The target is the N-terminal domain-containing protein of the MaoC dehydratase family from Sphaerotilaceae. Its site is an exposed β-strand edge beside a largely nonpolar patch of helices and loops.

Target sequence: MTTSRDVHIGHSWPPFEVLIERGPAVAFARGLDETDPVYLDESAAKAAGLRGIAVLPTFPTAISIDRVDLIHDMLQRLQIDPARILHASQRFVHHRPMCVGDRLTGTKRIANITDRKNGALTFIDTVVEYRDLEGRPVCEDHCSLVARNT

Starting binder, an 86-residue miniprotein: MEEIERVKVGDVTVELRRFRDDDDDLLSITVSFKTPDGIEVSGQLIFPLDDENEPTNENAFVFLLRRLGLKNVEEVREAVKELLRK

A model of the two together, with the target as the first chain:
């Protein structure tokens, strides 16, 4: 269970700002063959009672891809070769809807590091918490990566 | 206060769970499978069970499945669609 990497459990990065932009949000929906106008058109979304174009619940992945620097920094800190990483799980917990135009604050931390298979595999669990400008939780992005050790 | 519906699509398990208690009403959709070398892989979406207000659909889940390396994404997408229709 305990590894030299355990000292990094709880490591957090400085908060970062996210603006939910129309271009990326609509492109994400179109790439998944979404046709419901609430995800594509502002007028349709507002006519349906939304404050703006809705984003699909897996869209936080696009935010994480934009912040690949945090992933690289984490792997460097943990001394893990990126070539040995497998994406084992992704879990999104939604508390409030996300819409185009929303401004959010993201905070990322290492939630846990676990060795399995007698040290052959290391699981790294991270959480990104997104909050609105009033500090209310909007979305949690939980990710588990597994590193294969030789 | 927990309703669970589970479907298997080949080696992929799709589970829809509606959980209600005093403080939380949640909808959970989970897809899980094993890689050929035995690693459990999963994707999950969790929402409040607020009437019709929390949109999810099978298309959103497709991205997650592809990112996790699933090959039979379209069959799983249809299974998710059927579970959500209920």
């Amino acid at each position: 269970m305990t590894t030299s990497r355990d000292v990094h459990i709880g490591h957090s990065w400085p908060p970062f700002e996210v603006l939910i932009e129309r271009g990326p949000a609509v492109a994400f929906a179109r790439g998944l063959d979404e046709t419901d106008p609430v995800y594509l058109d502002e007028s349709a979304a507002k006519a349906a009672g939304l404050r703006g174009i809705a984003v699909l619940p897996t869209f936080p992945t696009a935010i994480s891809i934009d912040r690949v620097d945090l992933i690289h920094d984490m792997l460097q800190r943990l001394q893990i070769d990126p070539a040995r990483i497998l994406h084992a799980s992704q879990r999104f917990v939604h508390h409030r809807p996300m819409c185009v135009g929303d401004r959010l604050t993201g905070t990322k931390r290492i939630a846990n590091i676990t060795d399995r298979k007698n040290g052959a595999l290391t699981f790294i669990d991270t959480v990104v918490e997104y909050r609105d400008l009033e500090g209310r939780p909007v979305c949690e992005d939980h990710c588990s990566l597994v590193a294969r050790n030789t | 206060m927990e309703e669970i519906e589970r479907v298997k699509v080949g080696d992929v398990t799709v589970e829809l769970r509606r959980f209600r208690d005093d403080d939380d009403d949640l909808l959970s959709i989970t897809v899980s499978f094993k890689t050929p070398d035995g690693i459990e892989v999963s994707g999950q979406l969790i929402f409040p069970l607020d009437d019709e207000n929390e949109p999810t659909n099978e298309n959103a889940f497709v991205f997650l499945l592809r990112r996790l390396g699933l090959k039979n994404v379209e069959e799983v997408r249809e299974a998710v669609k059927e579970l959500l229709r209920k």

Initially, the binder's fourth strand pairs with the target's backbone from A88 to H94, while its first helix lies against target F28, L32 and P57 to T61. Nothing here is measured in a laboratory: all structures and outcomes are computed. Each variant is built on, and compared with, the best design so far, called the reference.

## Variant 1

With F47->H, the predicted complex seems just as tightly bound. On the fourth strand, phenylalanine packs against target P57 and H94, whereas the more polar histidine keeps only H94. The proline contact appears dispensable, and the reference is unchanged.

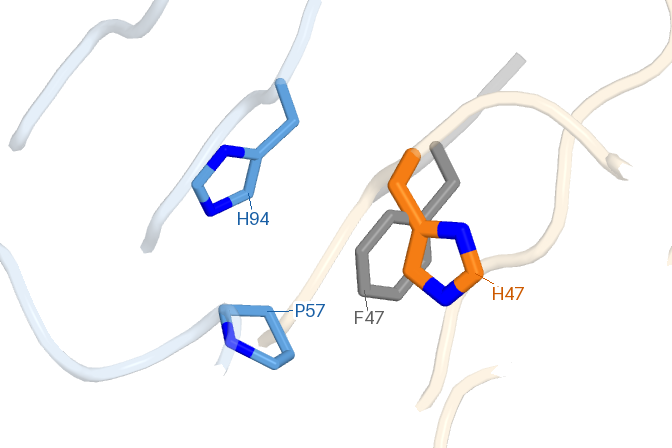
F47->H beside target P57 and H94, with the old side chain gray, the new one orange and target residues blue. In every panel, a dashed line is a polar contact in that particular model; some don't hold up in repeat predictions, and the text doesn't count them.

## Variant 2

In the I39->M/V62->A/F63->W/L68->K variant, the predicted bond with the target is weaker than in the reference. Methionine extends its strand contacts from target L86 to A88 and V146. In the helix, however, tryptophan trades target F28 for T58 and Q90, alanine barely reaches L32, and lysine gives up leucine's packing on H87 and S89. Disturbed helix packing may outweigh the gains.

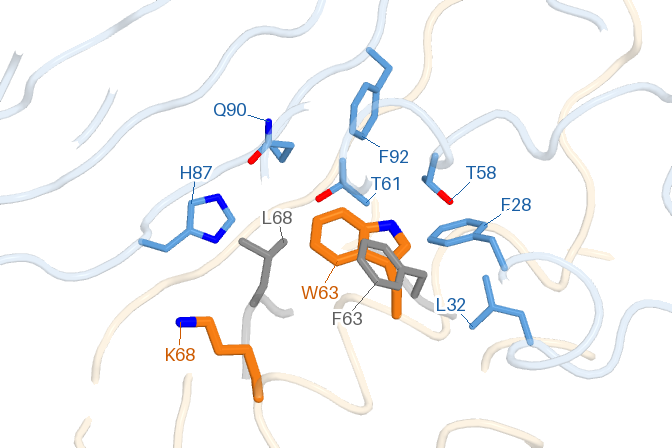
F63->W and L68->K near target F28, L32, T58, T61, H87 and Q90.

## Variant 3

For the binder carrying V41->I/L64->Q, predicted association is strongly disfavored. In the reference, strand residue V41 grazes target H87 and A88, and helix residue L64 packs on Q90. The variant has no reliable pose, so contacts cannot explain the loss, though a polar amide may suit the packed helix face poorly.

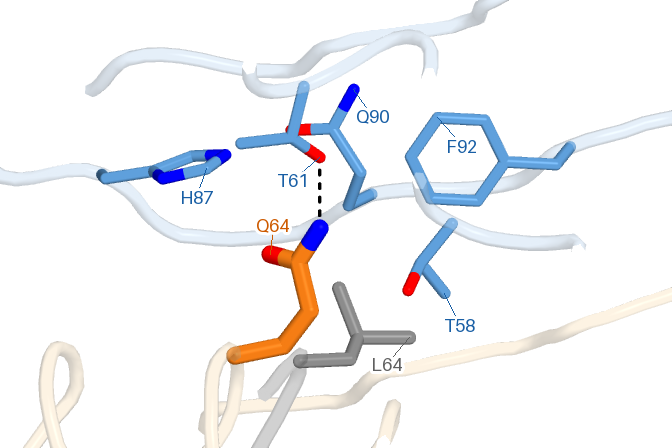
L64->Q near target T58, T61, H87, Q90 and F92.

## Variant 4

With N53->D/F63->L, the modelled complex seems more loosely bound. Loop position 53 makes no lasting contact in either form. Binder F63 spans target F28, L32 and T61, but leucine reaches only L32, suggesting that this patch needs the broader ring. The added negative charge may also contribute.

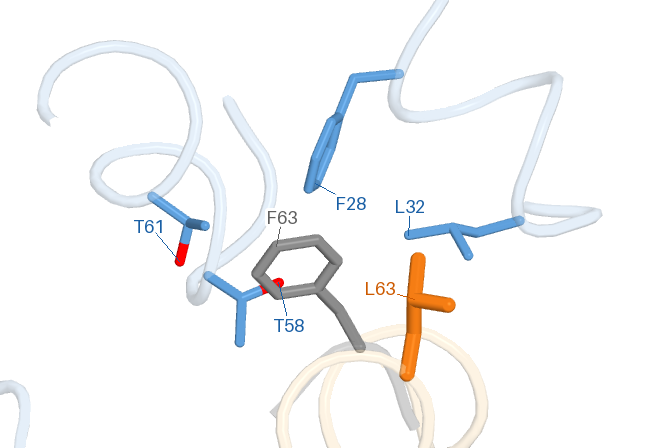
F63->L beside target F28, L32, T58 and T61.

## Variant 5

In the E40->V/R66->I variant, binding is predicted to be weaker. Strand position 40 only brushes target A88 before and after, and helix position 66 has no stable contact. Binder R67 stops packing on target H87 while binder N59 gains a hydrogen bond to the L32 backbone, shifts that offer no clear explanation.

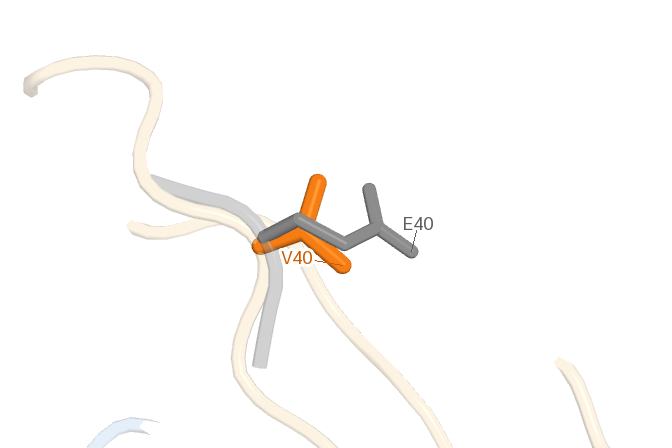
E40->V, with no target residue close enough to draw.

## Variant 6

For the binder carrying L26->W/I46->V, predicted association is favored over the reference. Valine preserves isoleucine's backbone bonds to target F92 and H94 and its packing on R91 and V93. Tryptophan, on the third strand, just reaches target V93 and H95, which leucine does not. Binder L64 and R67 also gain packing on target T58 and I65, respectively. The mutations cannot be credited separately, and both enter the reference.

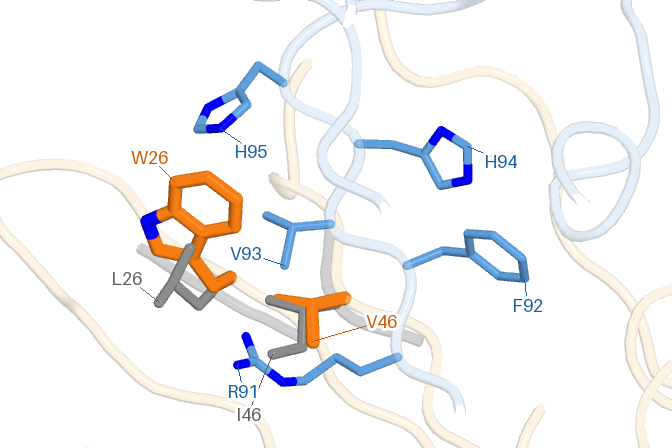
I46->V and L26->W along target R91 to H95.

## Variant 7

With Q44->S/N53->R/A60->D/F61->M, the predicted complex seems more tightly bound. Serine retains the strand's bonds to target Q90 and F92, and helix position 61 stays out of contact. Arginine reaches from its loop to hydrogen-bond with target Y39, where asparagine only grazed P97. Aspartate offers target T58 a side-chain hydrogen bond in place of alanine's backbone one. These polar contacts plausibly help, and all four mutations are carried forward.

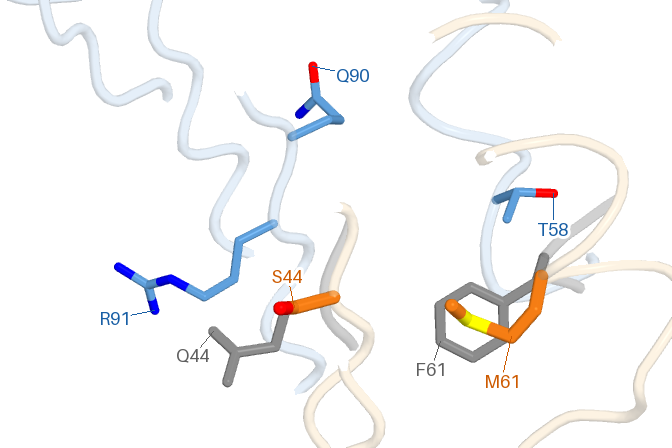
Q44->S and F61->M with target T58, Q90 and R91.

## Variant 8

In the S44->Q/V46->M/T56->S/D60->F variant, the predicted bond is much weaker. Strand pairing survives and loop position 56 remains marginal, but methionine loses valine's packing on target R91. Phenylalanine cannot reproduce aspartate's side-chain bond to target T58 and may be too bulky there. The individual costs are unresolved.

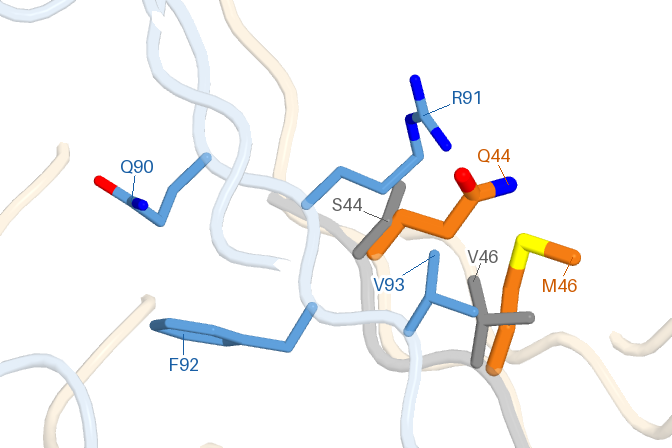
V46->M and S44->Q along target Q90 to V93.

## Variant 9

For the binder carrying W26->F/V46->A/F63->L/L64->F, predicted association is strongly disfavored. Binder F26 keeps tryptophan's contacts, and F64 adds packing on target T61 and H87. Yet alanine no longer reaches target R91, and L63 scarcely touches L32, abandoning F28, T58 and T61. As in variant 4, removing the ring at 63 accompanies a decline, though again in company.

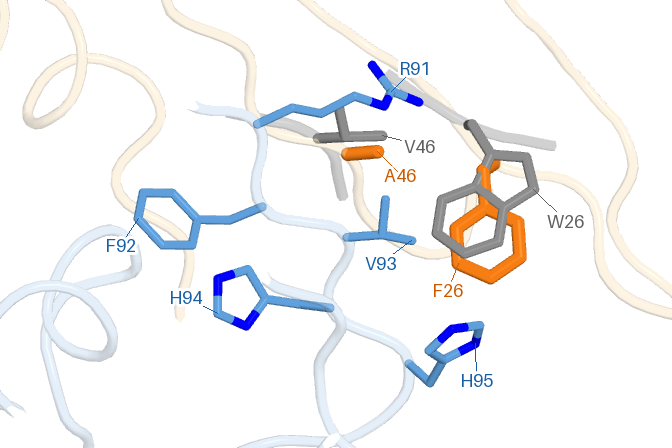
V46->A and W26->F along target R91 to H95.

## Variant 10

With R53->G, the modelled complex seems more loosely bound. The hydrogen bond to target Y39 disappears and nothing replaces it. This lone mutation supports a role for arginine's long, positive side chain, although glycine may also make the loop more flexible.

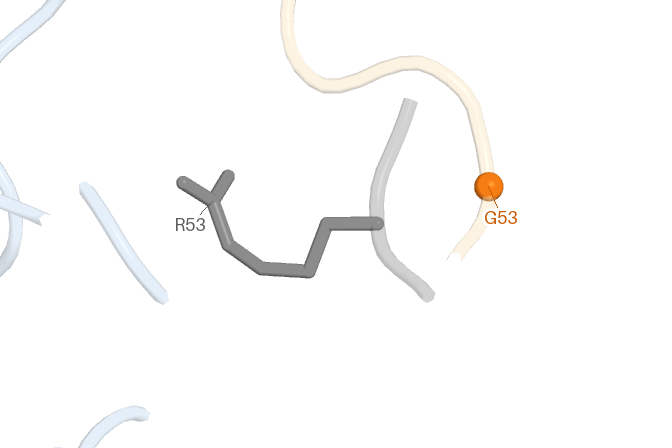
R53->G, with the old binder laid onto the new pose and no target residue close enough to draw.

## Variant 11

In the G43->P/P55->H/D60->S/L68->M variant, binding is predicted to be much weaker. Serine still hydrogen-bonds to target T58, histidine gains packing on P97, and methionine adds Q90. Proline barely touches Q90, like glycine before it, but lacks a backbone NH and may distort the pairing strand. Binder D37 also loses its salt bridge to target R148.

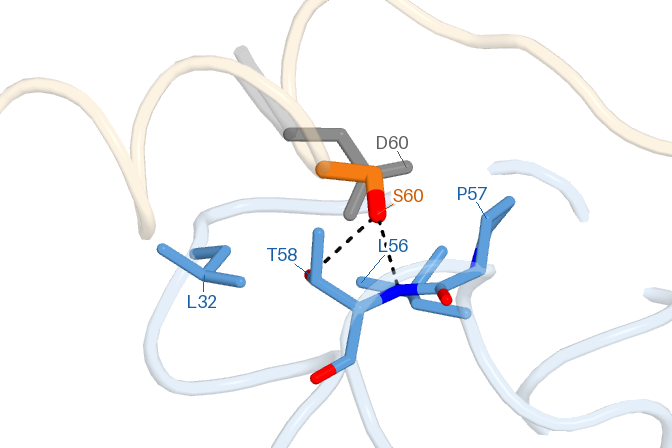
D60->S beside target L32, L56, P57 and T58.

## Variant 12

For the binder carrying V46->D, predicted association is on par with the reference. Aspartate keeps the backbone bonds and the packing on target V93, while exchanging packing on R91 for a salt bridge. Either way of engaging that arginine seems adequate. The reference retains valine.

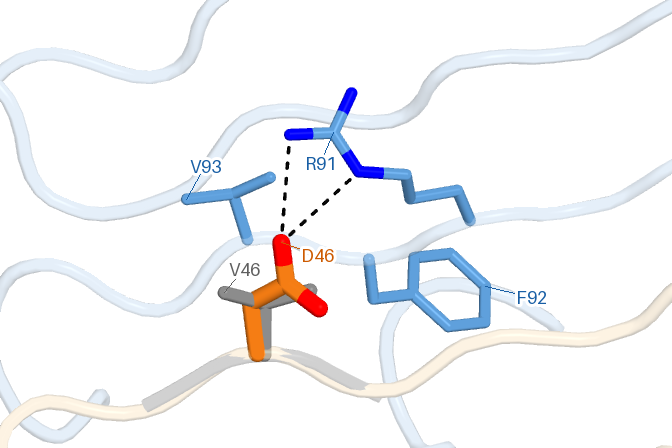
V46->D beside target R91, F92 and V93.

## Variant 13

With D24->V/I39->K/S42->P/D60->F, the predicted complex seems far more loosely bound. No dependable pose emerges, so only the old contacts offer clues. Binder D24 has none, but I39 packs on target L86, L121 and V146, an unlikely home for a charge. Proline removes the NH with which S42 can pair across to target A88 and Q90, and phenylalanine again replaces the partner of target T58.

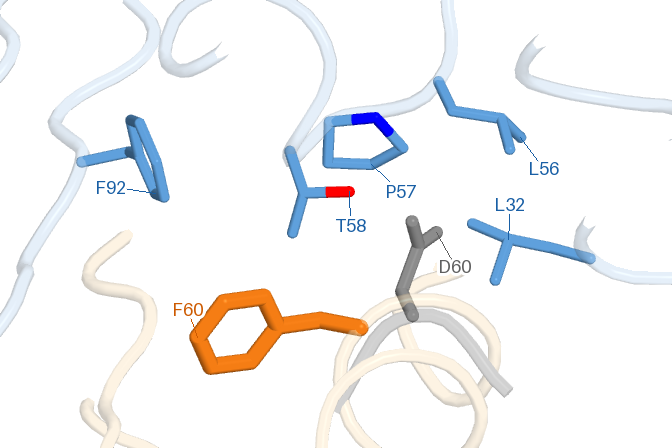
D60->F near target L32, L56, P57, T58 and F92.

## Variant 14

In the F47->L/E54->Q/P55->L/R67->E variant, the predicted bond is about as strong as in the reference. Leucine at 47 keeps target H94 and loses P57, just as histidine did. Loop positions 54 and 55 remain peripheral. Glutamate loosens the helix's contact with target T61, while binder R53 gains a salt bridge to target D36, possibly compensating. The reference stays.

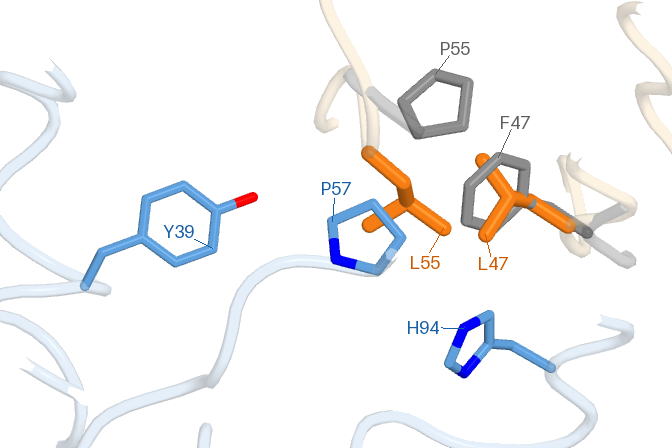
F47->L and P55->L near target Y39, P57 and H94.

## Variant 15

For the binder carrying V41->K, predicted association is favored over the reference. Lysine preserves valine's packing on target A88 and adds a hydrogen bond to the H87 backbone. Its long chain and terminal amine seem suited to extending the strand's hold, even though binder I39 loses target L86 and V146. This variant becomes the reference.

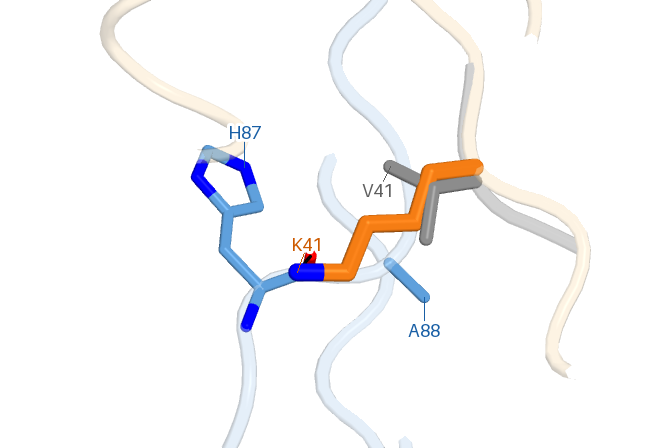
V41->K beside target H87 and A88.

## Variant 16

With E52->P/K81->R, the modelled complex seems more loosely bound. Proline packs on target L50 and P97, where glutamate had no lasting contact, and neighboring binder R53 also gains packing. Position 81, in the second helix, stays out of contact. These gains do not explain the decline, though proline might constrain the loop unfavorably.

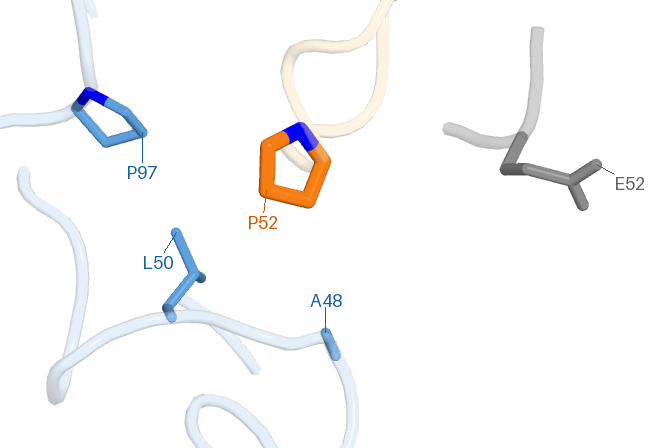
E52->P near target A48, L50 and P97, with the old binder laid onto the new pose.

## Variant 17

In the G43->A variant, predicted binding is about as strong as in the reference. Both residues only skim target Q90, and contacts elsewhere shift modestly. The strand apparently accommodates a methyl group here without benefit, so glycine remains.

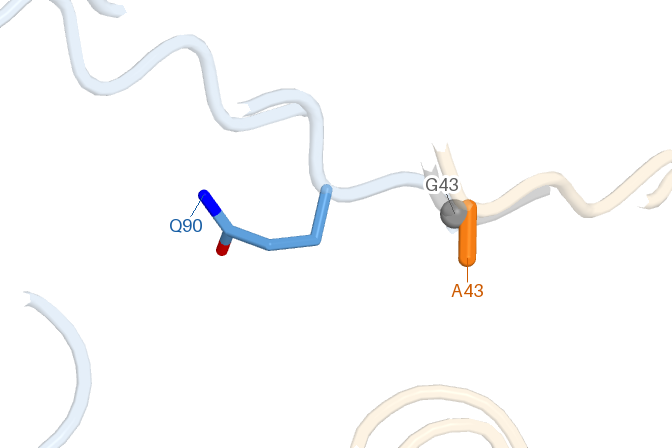
G43->A beside target Q90.

## What the target asks of a binder

The best design is variant 15, which carries L26->W/V41->K/Q44->S/I46->V/N53->R/A60->D/F61->M. Its modelled interface is confident, and it is predicted to bind far better than the start.

Final sequence: MEEIERVKVGDVTVELRRFRDDDDDWLSITVSFKTPDGIEKSGSLVFPLDDEREPTNENDMVFLLRRLGLKNVEEVREAVKELLRK

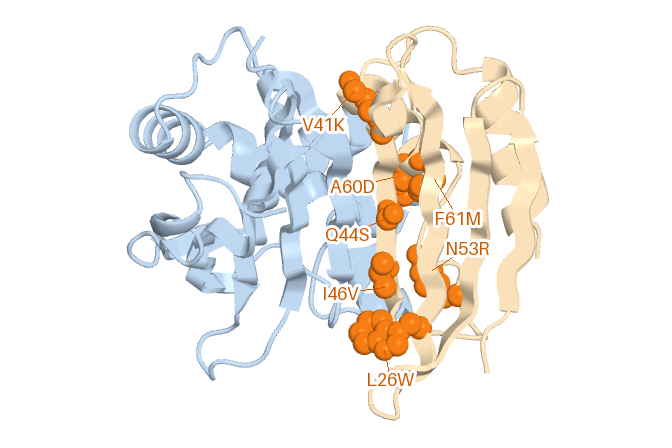
The final complex, with the target pale blue, the binder pale orange and side chains that differ from the start as orange spheres.

The predictions favor an unbroken edge strand, with binder positions 42, 44 and 46 pairing along target A88 to H94 and L45 packing on target P57, T58 and F92. Position 46 accepts valine or aspartate, both of which engage target R91, while position 47 tolerates several side chains that reach H94.

The best single-mutation evidence favors long, positive residues at the margins: binder K41 for the target H87 backbone, and R53 for target Y39 or D36. The final model also places binder W26 against target H95, and pairs binder D37 with target R148 and N57 with target E34.

On the helix, the predictions favor phenylalanine at 63 over target F28, L32, T58 and T61, leucines at 64 and 68, and aspartate at 60 near target P57 and T58. They argue against proline in the pairing strand, a bulky ring at 60, and leucine or tryptophan at 63, although these cautions all rest on combined mutations. Extra contacts alone do not ensure better predicted binding.